Biochemist: The target is red chlorophyll catabolite reductase from Actinomycetota: MSIVQASCDKWATTLTGFLTQPEVSAISFTSPESGETAGSLTITEGSTRSGARVRVVDTRLLIPALGLDAAMVHAFAPSESTSPHLLSDLATMHDPTPDGGTEMTWHFHVDLMPRVDLITAPEFIDAVYPPLTQTHKSAYAIEGMKPIAVPHRLRSLASPWLIGAIVRPTDEVVTRDLFTTYANRWHELVNNPPLVADPAAQRERDIKHRATMFNDETDPVWQHLAKLVGQADTDTLLAAIRNPV

The starting minibinder is: MTTEELIDAADELLREIDDADDGDDDDLKSLRMEVSYIRHFLAEAAKSGGNSSILRSFLEDARERFRRILRRR

Folding the sequences together gives this model.
């Protein structure tokens, strides 16, 4: 098992450990090109201790012939709640070096994806994000940790507390600690969400926001995924991350 | 296209991205990282005599994203 896959097993276990009586479904991905196993999708639904219904979506890609070794581990709050969604991923990458070669690195992202218009919701900002500020600052002070360029469209949909970093494969503890801090904050918020004045309007906003975030104009991974595992399995994954809890 | 021709195409796209990037364009920097990844695995495939229609398709998509970024400037 790769270190990326093993690390993300721990992330998934942390998230599903928050749930009572989890209901699990899983799909094995098969490459349309080779017919070989290409990864998996595991969807876990359950309630937190406060009764909030949540969904954990654990997407794995492992295709050695393409050098692909990645995971996306997401946790979704109830759509009528303003609690943010937890988005995280880890991938092996081969980054160019100044001497013309390549270096194997890890690309790591973690965020609490906002589900309100932050410009008009200062109380939401104050309720959700300040506990993450020191962790966010400290992440970029870590030796050997470099910021990832985030495309402008993705940056406009993510929170200002997004951590996006290139890390060395030896820094597994760092990425685990960052993930855990954000996951624990997510868990606190789903158990004690900010007030919402209009749950039906919030649900409609959540649907629109997810459709925009999980779209190939925002992130080409969704276009790539269809080629890697086929359109039907990609559609199943997209439904899991786009549809309300 | 052969794998070697695809590597040449990836190198050309990297050069075009570098020429277009004034140093502060995160969309171009992100695209550059993706094309570098594709080029790396094309080079690995060439060593084994392999060919990948998936990597070819990724490179074609990256070229189209490059054109889109430039059109929006």
């Amino acid at each position: 098992m790769s270190i990326v896959q093993a690390s993300c097993d721990k992330w998934a276990t942390t998230l599903t450990g928050f749930l009572t009586q989890p209901e699990v479904s899983a799909i094995s991905f098969t490459s349309p090109e080779s017919g070989e196993t290409a990864g998996s999708l595991t969807i876990t639904e359950g309630s937190t201790r406060s009764g909030a219904r949540v969904r954990v979506v654990d997407t794995r890609l492992l295709i050695p012939a393409l050098g692909l070794d990645a995971a996306m581990v997401h946790a979704f709050a109830p759509s009528e709640s303003t609690s943010p969604h937890l988005l995280s991923d880890l991938a092996t990458m081969h980054d160019p070096t100044p001497d013309g070669g390549t270096e194997m690195t890890w690309h790591f992202h973690v965020d609490l994806m906002p589900r309100v218009d932050l410009i008009t919701a200062p109380e939401f900002i104050d309720a959700v994000y300040p506990p993450l500020t020191q962790t966010h600052k400290s992440a970029y002070a870590i030796e050997g940790m470099k910021p990832i360029a985030v495309p402008h469209r993705l940056r406009s949909l993510a929170s200002p507390w997004l951590i996006g970093a290139i890390v060395r494969p030896t820094d597994e503890v760092v990425t685990r600690d960052l993930f855990t801090t954000y996951a624990n904050r997510w868990h606190e918020l789903v158990n004690n969400p900010p007030l919402v004045a209009d749950p039906a309007a919030q649900r409609e906003r959540d649907i629109k926001h997810r459709a925009t975030m999980f779209n190939d104009e925002t992130d080409p991974v969704w276009q790539h995924l269809a080629k890697l595992v086929g359109q039907a399995d990609t559609d199943t994954l997209l439904a899991a991350i786009r549809n309300p809890v | 296209m052969t794998t070697e021709e695809l590597i040449d195409a990836a190198d050309e796209l990297l050069r075009e991205i570098d020429d277009a990037d004034d140093g502060d364009d995160d969309d171009l920097k992100s695209l550059r990282m993706e094309v570098s990844y594709i080029r790396h695995f094309l080079a690995e495939a060439a060593k084994s005599g392999g060919n990948s229609s998936i990597l070819r398709s990724f490179l074609e998509d990256a070229r189209e994203r490059f054109r889109r970024i430039l059109r929006r400037r």

Structural biologist: All structures and binding effects here are model predictions, so experiments might show something different.

Biochemist: What does the first step do, with binder mutations Asp25Trp in a loop and Phe58Leu and Asp61Asn in helix 3?

Structural biologist: It brings a large predicted loss, with no reliable pose. Originally, Phe58 rests against target His224, Lys227 and Leu228, and Asp61 forms a salt bridge with Lys227. Shrinking one and neutralizing the other could weaken that patch, though the bulky tryptophan may contribute.

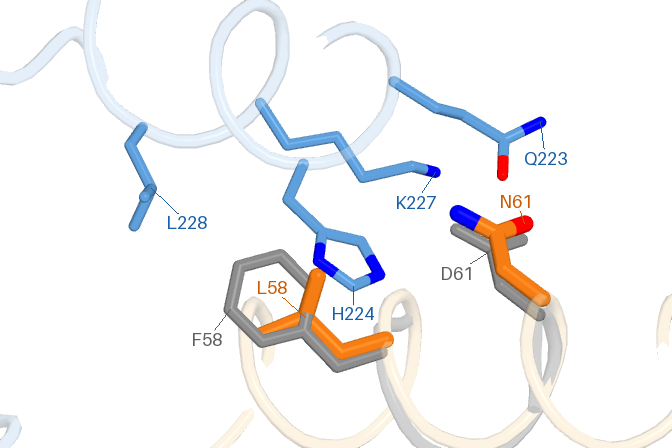
Phe58Leu and Asp61Asn near target Gln223, His224, Lys227 and Leu228, with old side chains gray, new ones orange and target residues blue. In every panel, a dashed line is a polar contact in that particular model; a bond that most other predictions lack is treated as absent in the text.

Biochemist: What about Asp27Ser, Lys29Tyr and Phe41Trp in helix 2?

Structural biologist: A predicted loss. Ser27 gives up the aspartate's hold on target Pro151 and His152. Trp41 touches target Leu68 instead of Leu66, Gly67 and His94, and the binder shifts. Its Asp26 takes over at His152 but loses a salt bridge to Arg155.

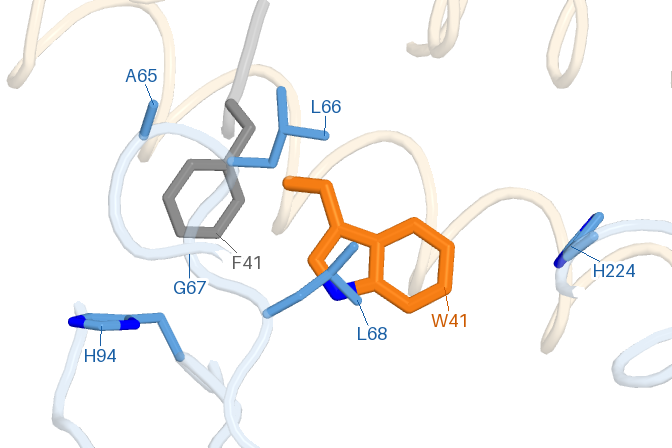
Phe41Trp beside target Leu66, Gly67, Leu68 and His94.

Biochemist: And Asp27Asn and His40Phe in helix 2, with Asp61Glu?

Structural biologist: The predicted loss is large, although many contacts survive. Phe40 still lies against target His94 and Thr102 but cannot make histidine's hydrogen bonds. Asn27 lets go of target Pro151, while Glu61 keeps the salt bridge. These changes only partly explain the drop.

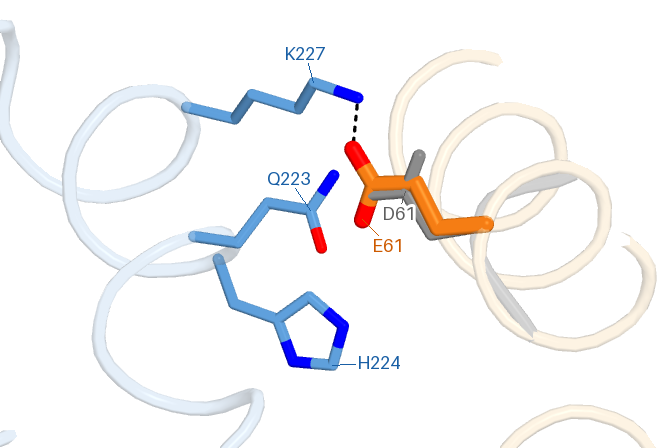
Asp61Glu with target Gln223, His224 and Lys227.

Biochemist: Suppose tyrosines go into helices 2 and 3: Glu34Tyr, Ser36Tyr and Ser53Tyr?

Structural biologist: That gives a large predicted loss and no dependable placement. In the baseline, binder Glu34 and Ser53 hydrogen-bond to target His224 and Glu33 respectively, while Ser36 meets Pro96. The rings may be too bulky there.

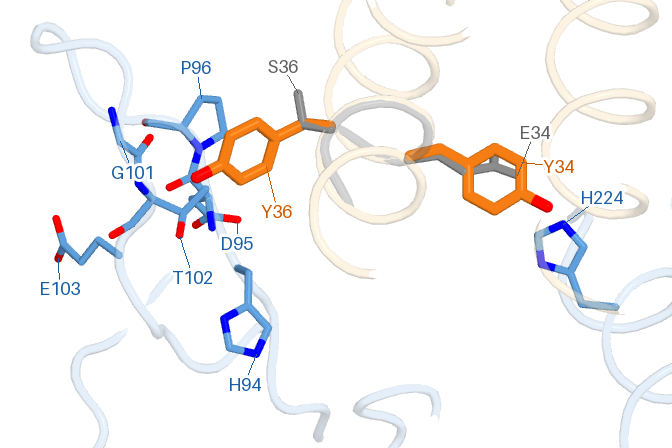
Glu34Tyr and Ser36Tyr laid onto the earlier pose, near target His94, Pro96 and His224.

Biochemist: How do Glu34Asp, Ser36Thr and Phe58Met fare?

Structural biologist: They yield a predicted gain and become the baseline. The shorter Asp34 keeps the hydrogen bond to target His224 and also nestles against it. Flexible Met58 covers the same residues as phenylalanine, while Thr36 only grazes the target. Binder Met33 now reaches target Ile148 and Ala149, although Tyr37 and His40 give up some hydrogen bonding. Better nonpolar fit may be responsible, but no mutation can be credited alone.

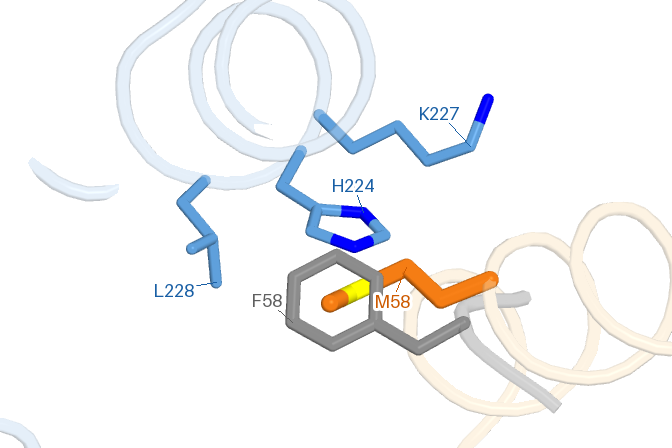
Phe58Met against target His224, Lys227 and Leu228.

Biochemist: From there, what follows from Asp27Pro, Asp34Glu and Asp61Gly?

Structural biologist: A large predicted loss, leaving the pose uncertain. Glu34 was tolerated at the start, so I suspect the others. Proline removes the side chain that meets target His152, glycine removes the salt bridge to Lys227, and both can destabilize helices.

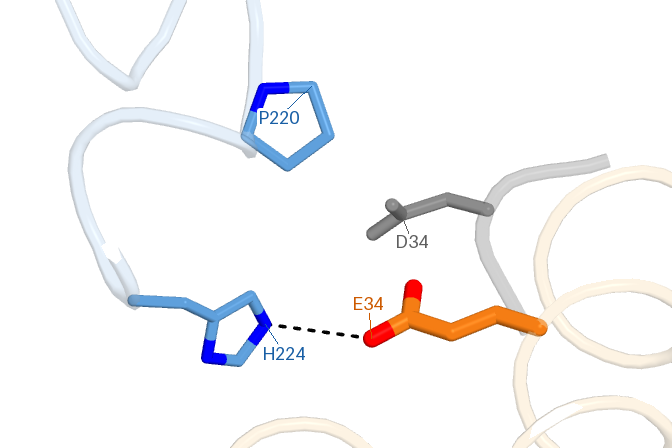
Asp34Glu near target Pro220 and His224.

Biochemist: Next, Tyr37Phe in helix 2, with Leu55Val and Ser57Tyr in helix 3?

Structural biologist: No convincing pose emerges, and the predicted loss is large. Baseline Tyr37 lies on target Leu68 and Met93, which phenylalanine could plausibly do too. Leu55 only brushes the target, but Ser57 hydrogen-bonds to its Lys227, where a tyrosine might cause crowding.

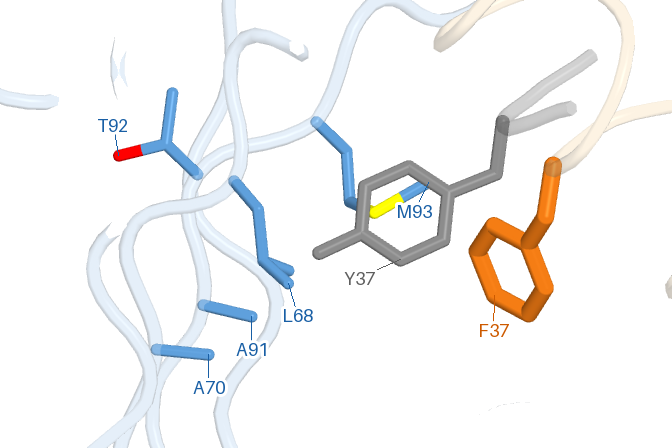
Tyr37Phe beside target Leu68, Ala91 and Met93.

Biochemist: What happens with Asp26Tyr, Asp27Met and Lys29Arg, early in helix 2?

Structural biologist: Predicted binding suffers a large loss, without a trustworthy pose. In the baseline, Asp26 and Lys29 touch target Ala149, and Asp27 hydrogen-bonds to the His152 backbone. Removing both acids may suit this region poorly, given the target's nearby Arg155.

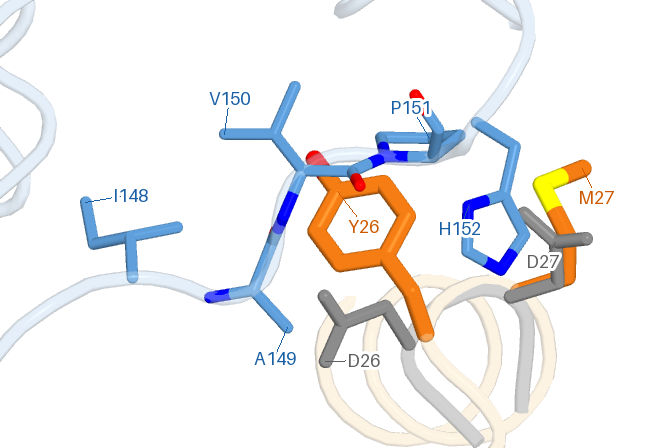
Asp26Tyr and Asp27Met laid onto the earlier pose, by target Ala149, Pro151 and His152.

Biochemist: And Ser30Val and Glu44Ile in helix 2, plus Ile54Lys in helix 3?

Structural biologist: Again a large predicted loss, with the binder's position unresolved. The original Ser30 touches target Pro151, Glu44 touches Leu66, and Ile54 meets Glu33 and Lys227. A lysine could pair with that glutamate but also be repelled by Lys227, so the cause is unclear.

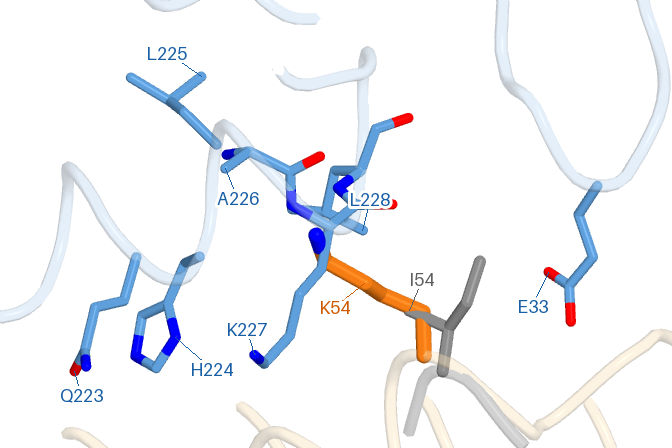
Ile54Lys laid onto the earlier pose, near target Glu33, Lys227 and Leu228.

Biochemist: How about the aromatic set Asp26Phe, Tyr37Phe and Asp61Trp?

Structural biologist: It produces a large predicted loss, even though the rings find partners. Phe26 adds target His152 and Arg155, and Phe37 adds Gly67 and His94. But Trp61 cannot form the salt bridge to Lys227, binder Asp34 loses its hydrogen bond to His224, and Met33 leaves Ile148 and Ala149. Extra packing apparently fails to compensate.

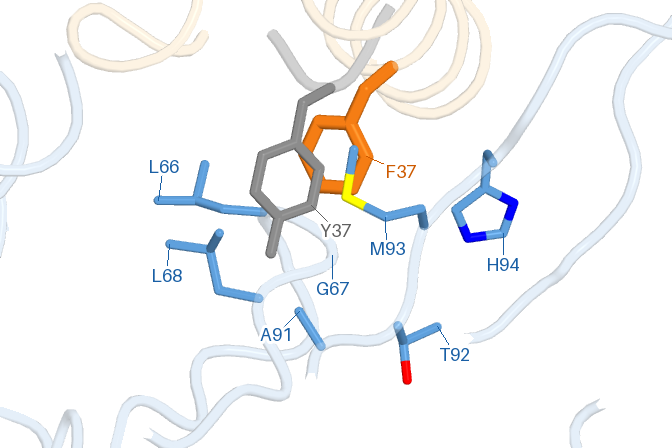
Tyr37Phe among target Gly67, Leu68, Met93 and His94.

Biochemist: What of Met33Glu in helix 2, Ser52Val in the following loop, and Met58Thr?

Structural biologist: The result is a large predicted loss. The binder's new Glu33 hardly reaches target Ile148 and Ala149, nonpolar partners of the methionine. Thr58 keeps target His224 but not Lys227 or Leu228, and binder Asp34 detaches from His224. Position 52 contributes little either way. Both methionines probably supply useful nonpolar reach.

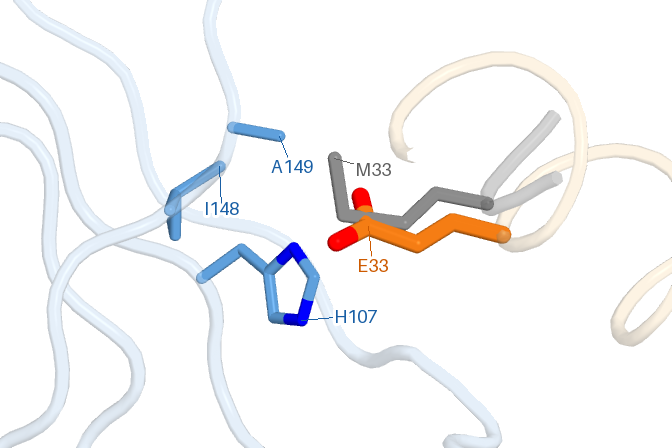
Met33Glu near target His107, Ile148 and Ala149.

Biochemist: Then Leu31Ser in helix 2, with Ile54Ala and Ser57Gly?

Structural biologist: This step is a predicted gain, and all its mutations enter the baseline. Ala54 still touches target Lys227, and its backbone now hydrogen-bonds to target Glu33. Gly57 gives up serine's hydrogen bond to Lys227, while position 31 has no lasting target contact before or after. Elsewhere, binder Asp27 picks up Pro151, Asp34 Pro220, and Thr36 Met93. Smaller side chains may let the binder settle better, though their separate effects are unknown.

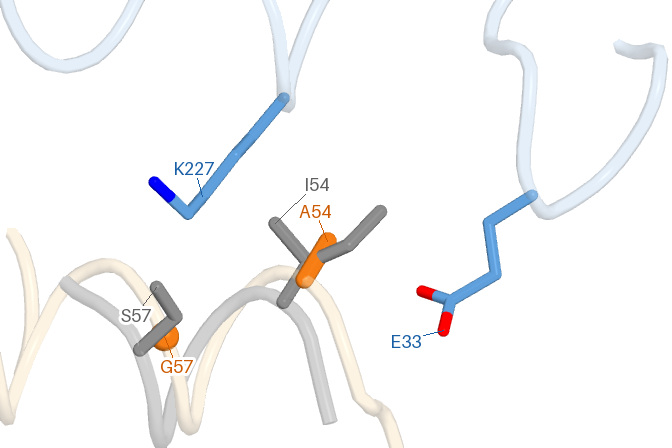
Ile54Ala and Ser57Gly beside target Glu33 and Lys227.

Biochemist: What do His40Val, Met58His and, farther along helix 3, Arg65Glu do?

Structural biologist: They cause a large predicted loss, and no pose is credible. Valine cannot reproduce the hydrogen bond from His40 to target His94, and histidine puts a polar ring where Met58 meets Leu228. Arg65 hydrogen-bonds to the backbone of target Asp216, in an acidic loop that could repel glutamate.

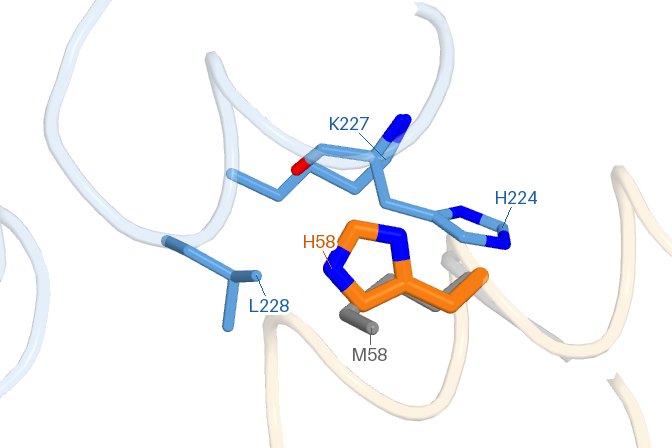
Met58His laid onto the earlier pose, against target His224, Lys227 and Leu228.

Biochemist: And Met33Thr, Tyr37Met and Phe41Met?

Structural biologist: Predicted binding is essentially unchanged, so the baseline stays. Met41 retains target Leu66 and Leu68, and Met37 retains Met93 but loses the hydrogen bond to His107. Thr33 makes only glancing contact, which cautions against calling Met33 essential. Preserved nonpolar coverage at 37 and 41 may be enough.

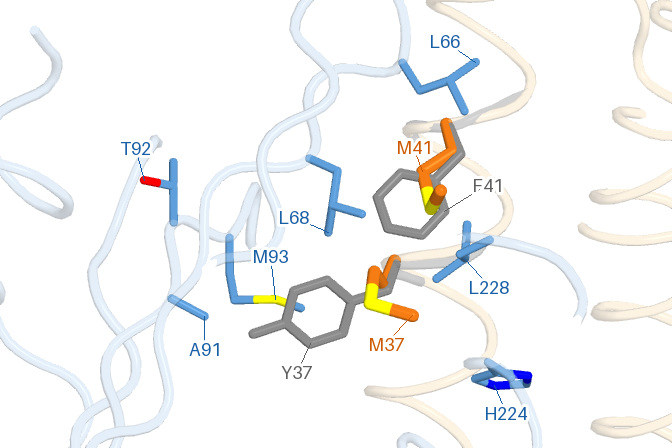
Tyr37Met and Phe41Met near target Leu66, Leu68 and Met93.

Biochemist: Where do Asp26Phe and Ile38Arg in helix 2, with Arg65Thr, lead?

Structural biologist: To a large predicted loss, with no settled pose. Phenylalanine cannot keep the salt bridge from Asp26 to target Arg155, and threonine is probably too short to reach Asp216 as Arg65 does. Ile38 only skims target His224, so arginine there might disturb the binder's own packing.

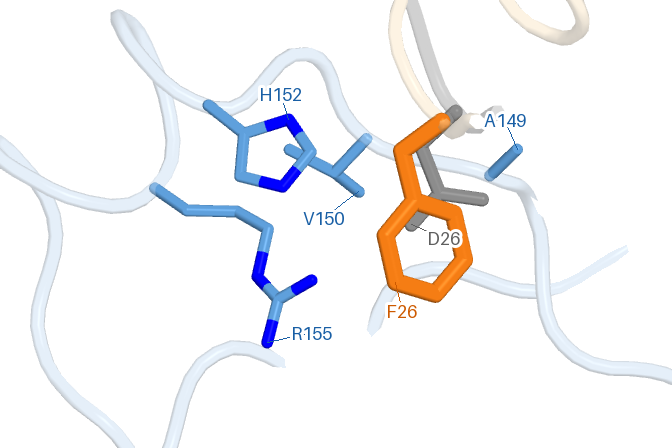
Asp26Phe by target Ala149, His152 and Arg155.

Biochemist: What about Thr36Asp, Phe41Val and Gly57Lys?

Structural biologist: Together they give a large predicted loss. Asp36 trades target Met93 for Pro96, and binder Met33 and Tyr37 both lose His107. Val41 still touches Leu66 and Leu68, though with less bulk to offer. Lys57 lies against target Lys227, bringing like charges together, which may add to the cost.

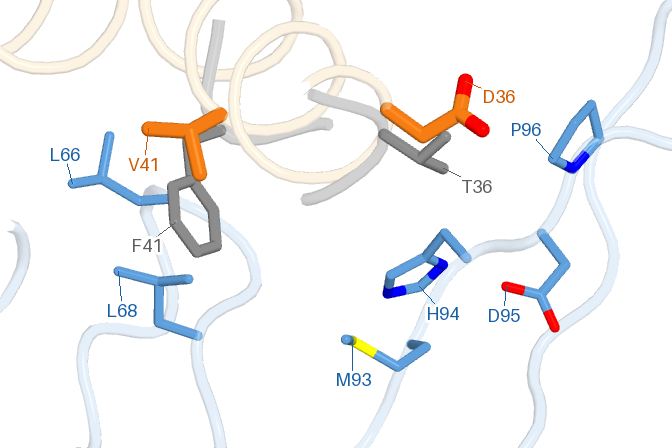
Phe41Val and Thr36Asp near target Leu66, Leu68, Met93 and Pro96.

Biochemist: And Asp34Met, Ala54Val and Leu55Ala?

Structural biologist: That is a predicted loss. Met34 touches target His224 without aspartate's hydrogen bond. Val54 reaches Leu228 but loses the backbone hydrogen bond to target Glu33, and Ala55 no longer meets Leu66. The added packing seems a poor exchange.

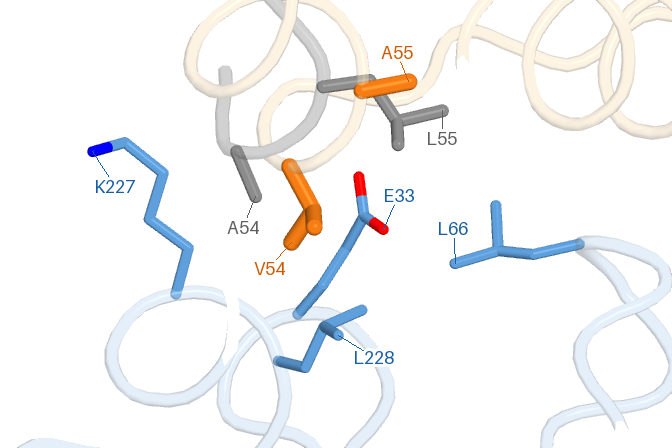
Ala54Val and Leu55Ala near target Glu33, Leu66, Lys227 and Leu228.

Biochemist: Which design comes out best overall?

Structural biologist: The one carrying Leu31Ser, Glu34Asp, Ser36Thr, Ile54Ala, Ser57Gly and Phe58Met, with a large predicted gain over the start and a confidently modelled interface.

Its sequence is: MTTEELIDAADELLREIDDADDGDDDDLKSSRMDVTYIRHFLAEAAKSGGNSSALRGMLEDARERFRRILRRR

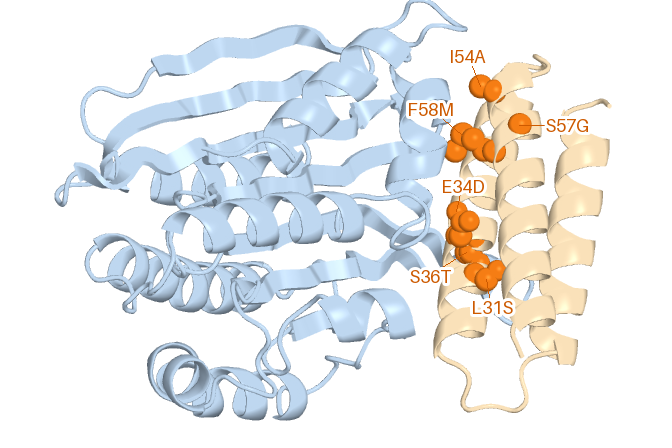
The final complex, with the target pale blue, the binder pale orange and side chains that differ from the start as orange spheres.

Biochemist: So what does this target want from a binder?

Structural biologist: The predictions favor a nonpolar center with polar anchors around it, presented by helices 2 and 3. Binder positions 37 and 41 suit sizeable hydrophobic side chains, aromatic or methionine, against target Met93, Leu66 and Leu68. Leu55 also covers Leu66, and Met58 spans His224, Lys227 and Leu228.

Around them, the favored binder has Asp26 pairing with target Arg155, Asp27 hydrogen-bonding to His152, Asp34 to His224, and His40 to His94. Asp61 pairs with Lys227, while Arg65, Arg68 and Arg72 engage the acidic loop at Asp216 and Glu217. Small residues at 54 and 57 appear to suit the surface around target Glu33 and Lys227.

The predictions disfavor exchanging those polar anchors for hydrophobic bulk, putting polar residues at 58, and placing lysines beside target Lys227. Since every step combines mutations, these preferences are inferences from groups of changes.